The target is rubrerythrin from Vibrionaceae.

Target sequence: MNQEFNANEIFIMAEQIEIEAYKFYLKAAEETPKDEDKAFLKKLASFEVEHQNLFSEMREKLSVQEKTELTFDPNNEAEDYCRSFARMQNIVKKNVDFTNMKEILLNAIMIEKDTIVFYSGMKKFVSEAFGKGRIDELIHEELRHIDILTKQYDSITATA

Starting minibinder: SLEELVEEIVEEAERLGLGANARTRYFMLQAVMRYFDRRGIYDPDLIDEALELLAERFDEWAEAQR

A model of the two together, with the target as the first chain:
């Protein structure tokens, strides 16, 4: 196959990552017993919807401007990066006890870390005109989510 | 220091014989996150700085392999 893997495919992958994060938070919110934990998790789920919409918007702009402005994945670097990420996601899947808030939080932190790793690498393949700076902002937001999740985990662990 | 962390990651990739490609970039970015995870450090500003430093160092390393 000589088809170049392009930024359209990268944004599709980013959208899928946000969809899977959304599904995780929504399922956790549905199954966790405490109402304050449900509200916390639903709030996080809403941020993932916002991120999905942002990537969808960036992808639509890319499609309108013709893909020739996105030269070049001549060595298949973007494609290999996306395939490497997808392979690792399949290896690391686990069952989560959604009645256990500590397990929910640990898995949420892992998801946010994997997302940050993907976005950090994808920046190489996205120009400023097509949203690299917005990806930087999303990385910082996701790092703040890790801080929030970690503090929540520590508070539960310290009182137990 | 962050510079020491990034250099250790690059050195490990060299020891493993890894080329300067997308899989290696992914490996190195994951190594940053694992370093902080093992030490229980989740400071967003510190981690962001480490990721940026690694990205710069990776590009230098990749260019040196040309």
């Amino acid at each position: 196959m000589n088809q170049e893997f392009n930024a359209n495919e990268i944004f599709i992958m980013a959208e899928q990552i946000e969809i899977e994060a959304y599904k995780f938070y929504l399922k956790a919110a549905e199954e966790t017993p405490k109402d304050e934990d449900k509200a916390f998790l639903k709030k996080l789920a809403s941020f993932e919807v916002e991120h999905q919409n942002l990537f969808s918007e960036m992808r639509e702009k890319l499609s309108v401007q013709e893909k020739t402005e996105l030269t070049f994945d001549p060595n298949n670097e973007a494609e290999d990066y996306c395939r490497s990420f997808a392979r690792m996601q399949n290896i690391v899947k686990k069952n989560v006890d959604f009645t256990n808030m500590k397990e929910i939080l640990l898995n949420a932190i892992m998801i946010e870390k994997d997302t940050i790793v993907f976005y950090s690498g994808m920046k190489k393949f996205v120009s400023e005109a097509f949203g690299k700076g917005r990806i930087d902002e999303l990385i910082h937001e996701e790092l703040r989510h890790i801080d929030i999740l970690t503090k929540q985990y520590d508070s539960i662990t310290a009182t137990a | 220091s962050l510079e020491e962390l990034v250099e250790e990651i690059v050195e490990e990739a060299e020891r493993l014989g890894l080329g300067a490609n997308a899989r290696t970039r992914y490996f190195m970015l994951q190594a940053v996150m694992r370093y902080f995870d093992r030490r229980g450090i989740y400071d967003p500003d510190l981690i962001d700085e480490a990721l940026e430093l690694l990205a710069e160092r990776f590009d230098e390393w990749a260019e040196a392999q040309r």

Every complex described here was modeled, so both the structures and the binding outcomes are predictions, not measurements.

With M33R, predicted binding was weaker than for the starting design. The binder's Met33 had rested against target Lys113, and the variant could not be placed reliably. Arginine would put a positive charge beside that lysine, so repulsion is a plausible cause.

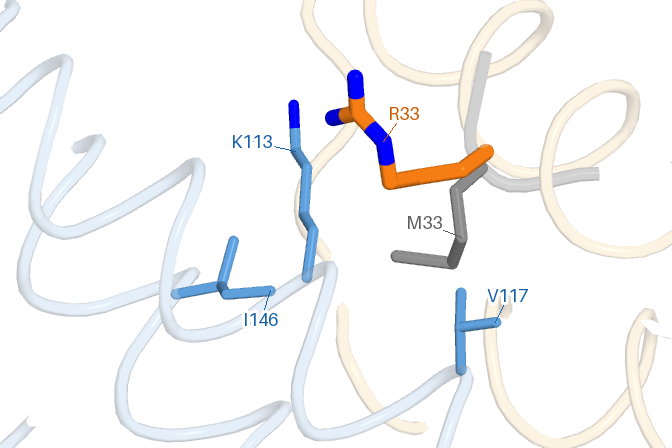
M33R overlaid on the earlier pose near target Lys113, Val117 and Ile146, with the old side chain gray, the new one orange and target residues blue. Only one of the repeated predictions is pictured each time, with dashes for its possible hydrogen bonds; the text goes by what most predictions agree on, which may be fewer bonds.

Computed binding went down with Y26F+M33E+D59W. Binder Tyr26 had nestled among target Tyr81, Phe85, Met88 and Val117, while Asp59 only grazed target Lys124. Glutamate at 33 might have paired with target Lys113, but no dependable pose emerged, and the three swaps' effects could not be separated.

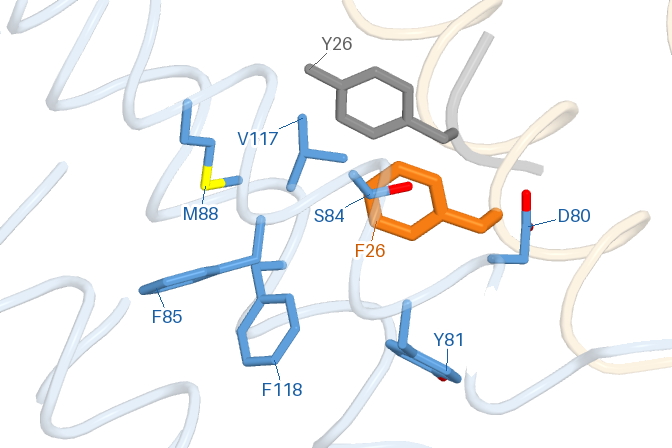
Y26F among target Tyr81, Phe85, Met88 and Val117.

R25S+Y26M+D37W gave weaker predicted binding. Removing binder Arg25 took a like charge away from target Lys124, but the variant also gave up the ring at 26 and Asp37's salt bridge to target Lys113. Those losses may have outweighed any relief, although the new placement was too uncertain to tell.

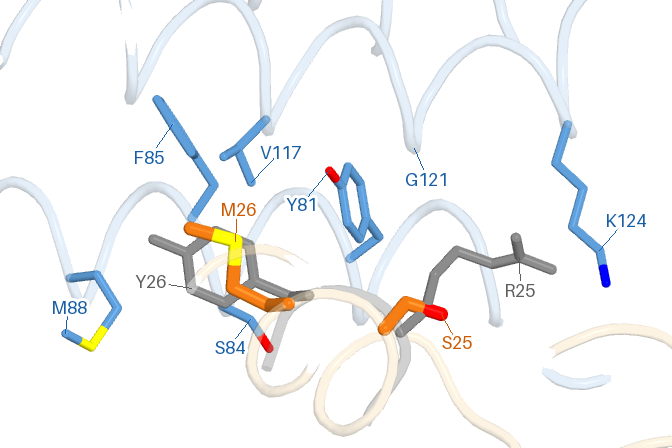
Y26M and R25S superimposed on the earlier pose, with target Tyr81, Phe85 and Lys124.

For L29H, computed binding went down. The binder's Leu29 had lain against target Ser120, and the histidine variant found no convincing fit. A flat, polar ring probably suited that spot less well than a branched hydrocarbon.

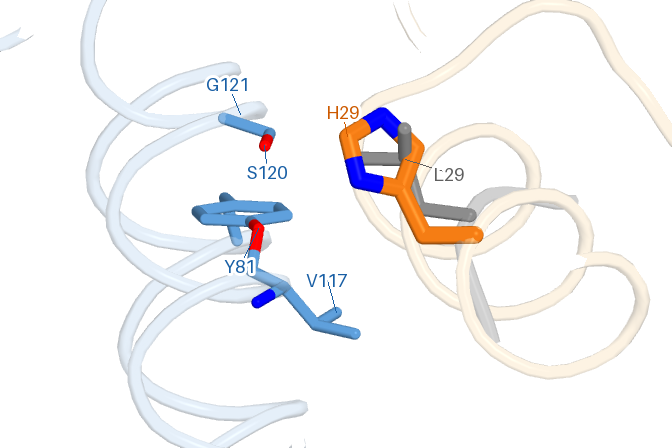
L29H laid onto the earlier pose beside target Val117, Ser120 and Gly121.

L29M left predicted binding weaker as well. Methionine kept the side chain facing target Ser120 nonpolar, yet the pose was again uncertain. Hydrophobicity alone was apparently not enough, and leucine's shape may have mattered.

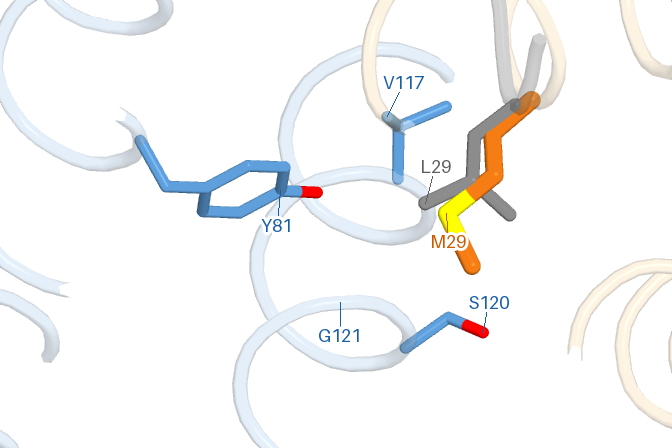
L29M near target Tyr81, Val117 and Ser120.

Computed binding stayed about level with R25E+I47M+E52K, so the starting design remained the running best. Binder Glu25 turned a like-charge pairing with target Lys124 into a salt bridge, and Met47 touched target Leu143 as isoleucine had. At binder position 52, lysine lost the bridge to target Lys123 and only brushed target Asp136. The bridge gained may have offset the bridge lost.

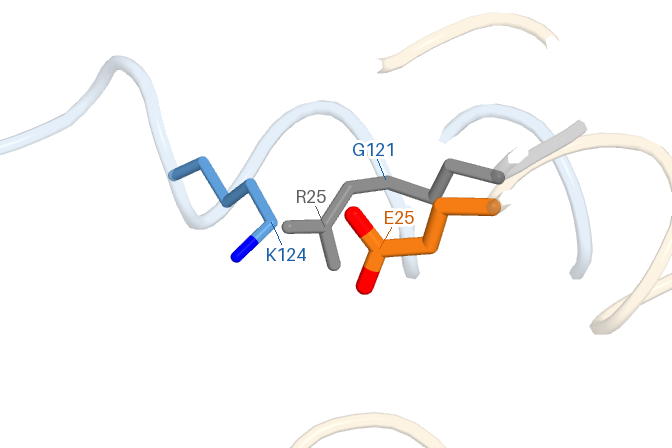
R25E with target Gly121 and Lys124.

R23E+Y42R+D48L made predicted binding much stronger and became the running best. Binder Arg23 had sat near the equally positive target Arg87, whereas Glu23 formed a salt bridge with it and a hydrogen bond to target Ser84. In the binder's loop, Tyr42 had leaned on target Ile146 and Thr150; Arg42 kept the Thr150 contact and bridged to target Asp147.

Binder Asp48 had hardly reached the target, but Leu48 settled against its Asp136 and Ile139. The binder's unchanged Tyr26 also gained contacts with target Ser84 and Phe118 and a hydrogen bond to the backbone of target Tyr81. Better charge matching and added packing probably helped, though no swap was tested alone.

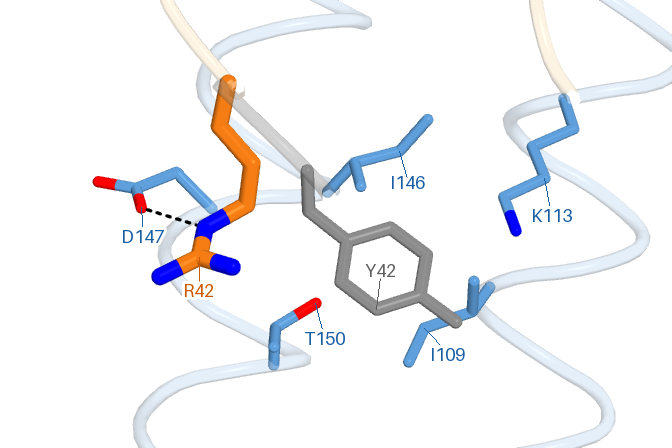
Y42R alongside target Ile146, Asp147 and Thr150.

On that background, L51A sent computed binding far down. The binder's Leu51 had only skimmed target Ile116, Ser120 and Ile139, so its contacts did not explain so large a drop or the loss of a reliable pose. It may have filled space at the interface or supported the binder's own helices.

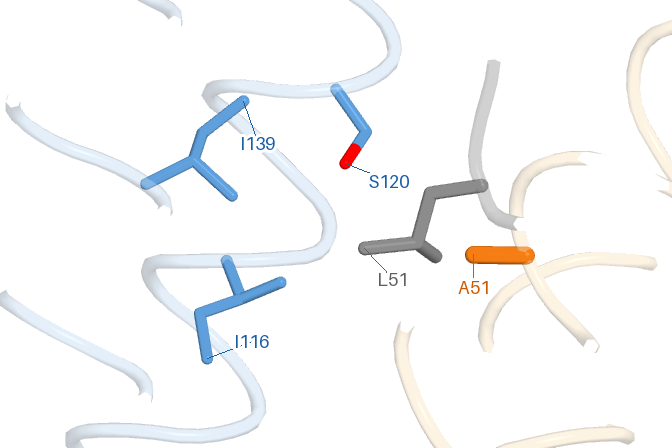
L51A facing target Ile116, Ser120 and Ile139.

Predicted binding was weaker for Y26F+A31S+P44V. Binder Phe26 kept most of tyrosine's neighbors but, lacking the hydroxyl, lost the hydrogen bond to target Tyr81, along with the contact to target Phe118. Val44 met target His140 and Leu143 just as proline had, and binder position 31 made no consistent contact before or after. The binder's Leu48 also lost target Asp136. No single swap could be blamed.

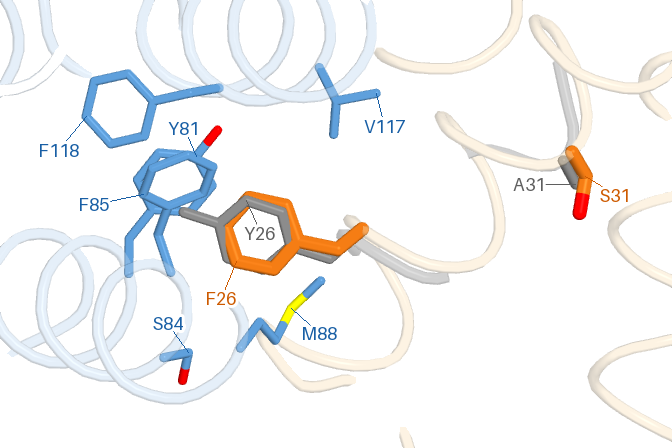
Y26F and A31S, shown with target Tyr81, Phe85 and Phe118.

With Q30A, computed binding went down. Binder Gln30 had pressed on target Val117, which alanine scarcely reached. Binder Leu51 picked up target Ser120, but Tyr26 lost its hydrogen bond to the target backbone. Glutamine's length likely supplied useful packing despite its polar tip.

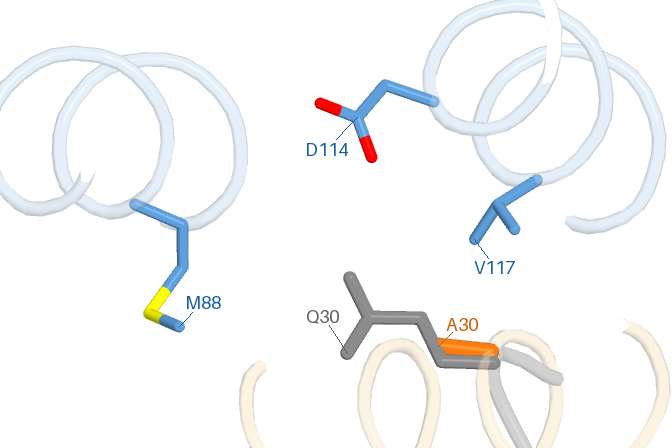
Q30A near target Met88, Asp114 and Val117.

R25L+Y26F+P44V left predicted binding essentially unchanged and was not kept. Binder Leu25 removed the like charge near target Lys124 but loosened the contact with target Tyr81. Phe26 again lacked the hydrogen bond, and binder Asp59 stopped packing against Lys124. Meanwhile, binder Val44 added target Arg144, and Leu48 added target His140. Compared with the earlier variant carrying Y26F+P44V, either adding R25L or omitting A31S could have made the difference.

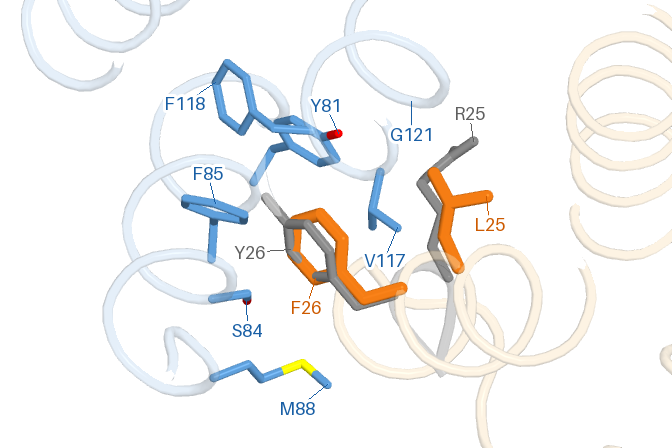
Y26F and R25L beside target Tyr81, Phe85 and Gly121.

Computed binding went down sharply for Y26R+P44N+L51G, and no trustworthy pose remained. The swaps put a charge where binder Tyr26 had met a largely nonpolar patch, a polar group where Pro44 had met target Leu143, and a flexible glycine in the binder's third helix. Given the L51A result, losing Leu51 may have been enough by itself.

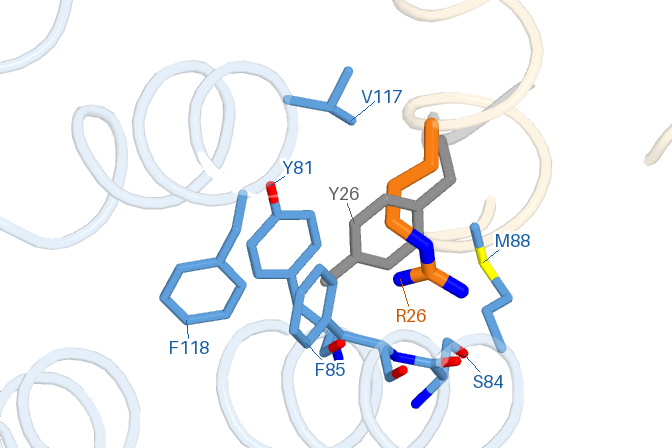
Y26R placed on the earlier pose among target Tyr81, Phe85, Met88 and Phe118.

Y26I produced far stronger predicted binding and was carried into the running best. Binder Ile26 held on to target Tyr81, Ser84, Phe85 and Met88 while giving up Val117, Phe118 and the backbone hydrogen bond. Binder Glu23 also lost its hydrogen bond to target Ser84, and Asp59 its packing against target Lys124. These losses did not explain the gain. A compact, branched side chain may simply have seated better than a ring.

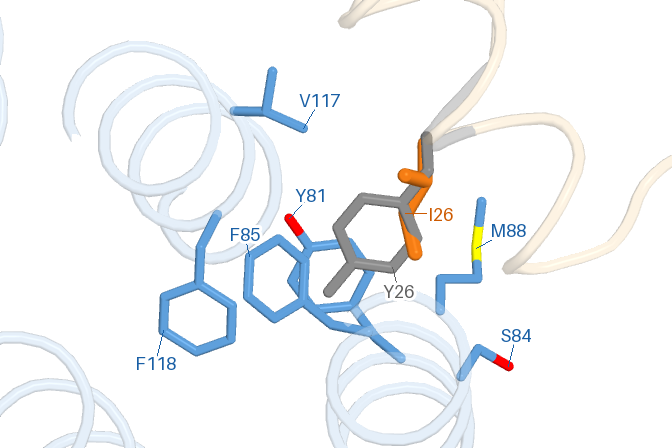
Y26I with target Tyr81, Ser84, Phe85 and Met88.

After R25F, computed binding was about the same, and the swap was dropped. Binder Phe25 kept arginine's contact with target Tyr81 and lay against target Gly121 and Lys124 without the like charge. That repulsion was perhaps a small cost to begin with.

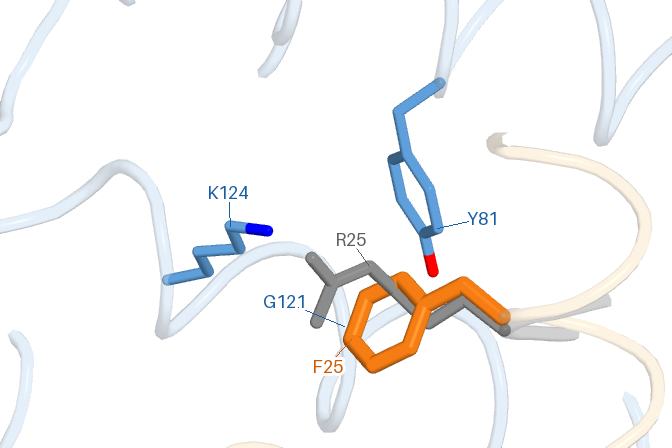
R25F next to target Tyr81, Gly121 and Lys124.

E23F+L29A+D59E made little difference to predicted binding, so the running best stood. Binder Phe23 kept target Met88 but lost the bridge to Arg87, Ala29 kept target Val117 but lost Ser120, and Glu59 preserved the bridge to target Lys124 while adding packing. Binder Arg25 left target Tyr81 and Lys124 and hydrogen-bonded to the backbone of Ser120. Gains and losses may have balanced.

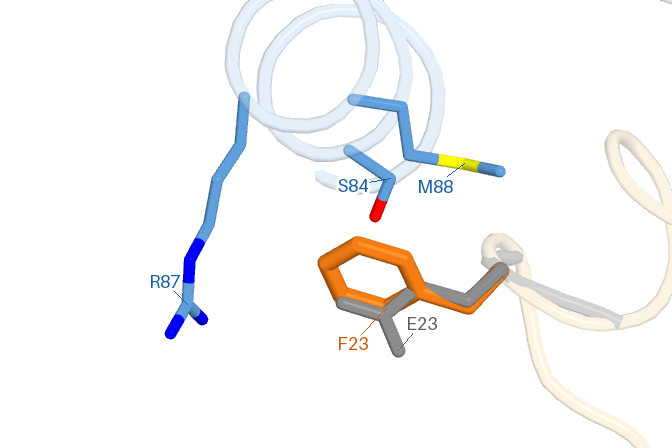
E23F near target Ser84, Arg87 and Met88.

Predicted binding was much weaker with I26V+L29S+L51Q, which had no well-defined pose. Valine shortened the side chain facing target Phe85 and Met88, and both binder leucines that had touched target Ser120 became polar. Lost hydrophobic packing was the likely cause, though each swap's share was unknown.

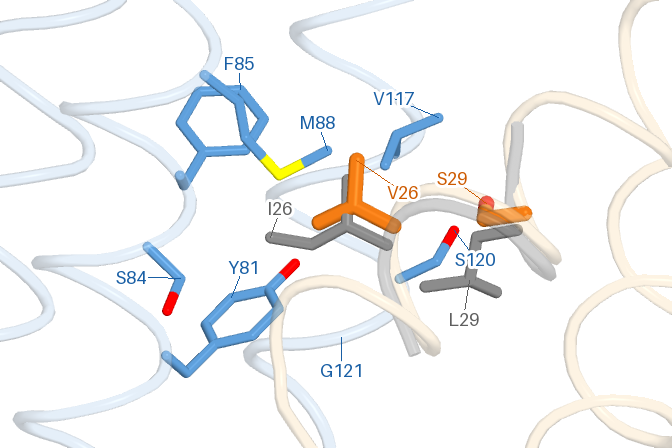
I26V and L29S overlaid on the earlier pose, with target Phe85, Met88, Val117 and Ser120.

The best design overall was R23E+Y26I+Y42R+D48L, with far stronger predicted binding than the start.

Final sequence: SLEELVEEIVEEAERLGLGANAETRIFMLQAVMRYFDRRGIRDPDLILEALELLAERFDEWAEAQR

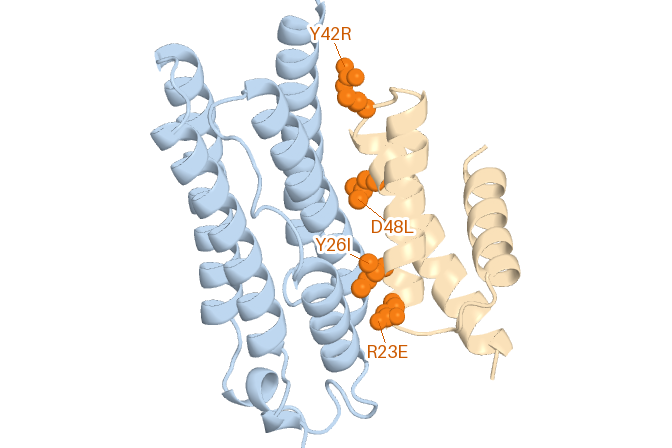
The final complex, with the target pale blue, the binder pale orange and the side chains of R23E+Y26I+Y42R+D48L as orange spheres.

Against this target, the predictions favored a nonpolar center on the binder's second and third helices. Isoleucine at 26 suited the patch around target Tyr81, Phe85 and Met88. Binder Leu29, Gln30, Met33 and Leu51 covered target Ile116, Val117 and Ser120, while binder Pro44, Ile47 and Leu48 extended the packing to target Ile139 and Leu143.

Around that center they favored complementary charges: binder acids at 23, 37, 52 and 59 faced target Arg87, Lys113, Lys123 and Lys124, respectively, and arginine at 42 faced target Asp147. Position 25 was tolerant, and the acid at 23 and leucine at 29 were dispensable in one combination. The predictions argued against arginine at 33, histidine or methionine at 29, alanine at 30 and, above all, replacing Leu51, since every variant that did so had much weaker computed binding.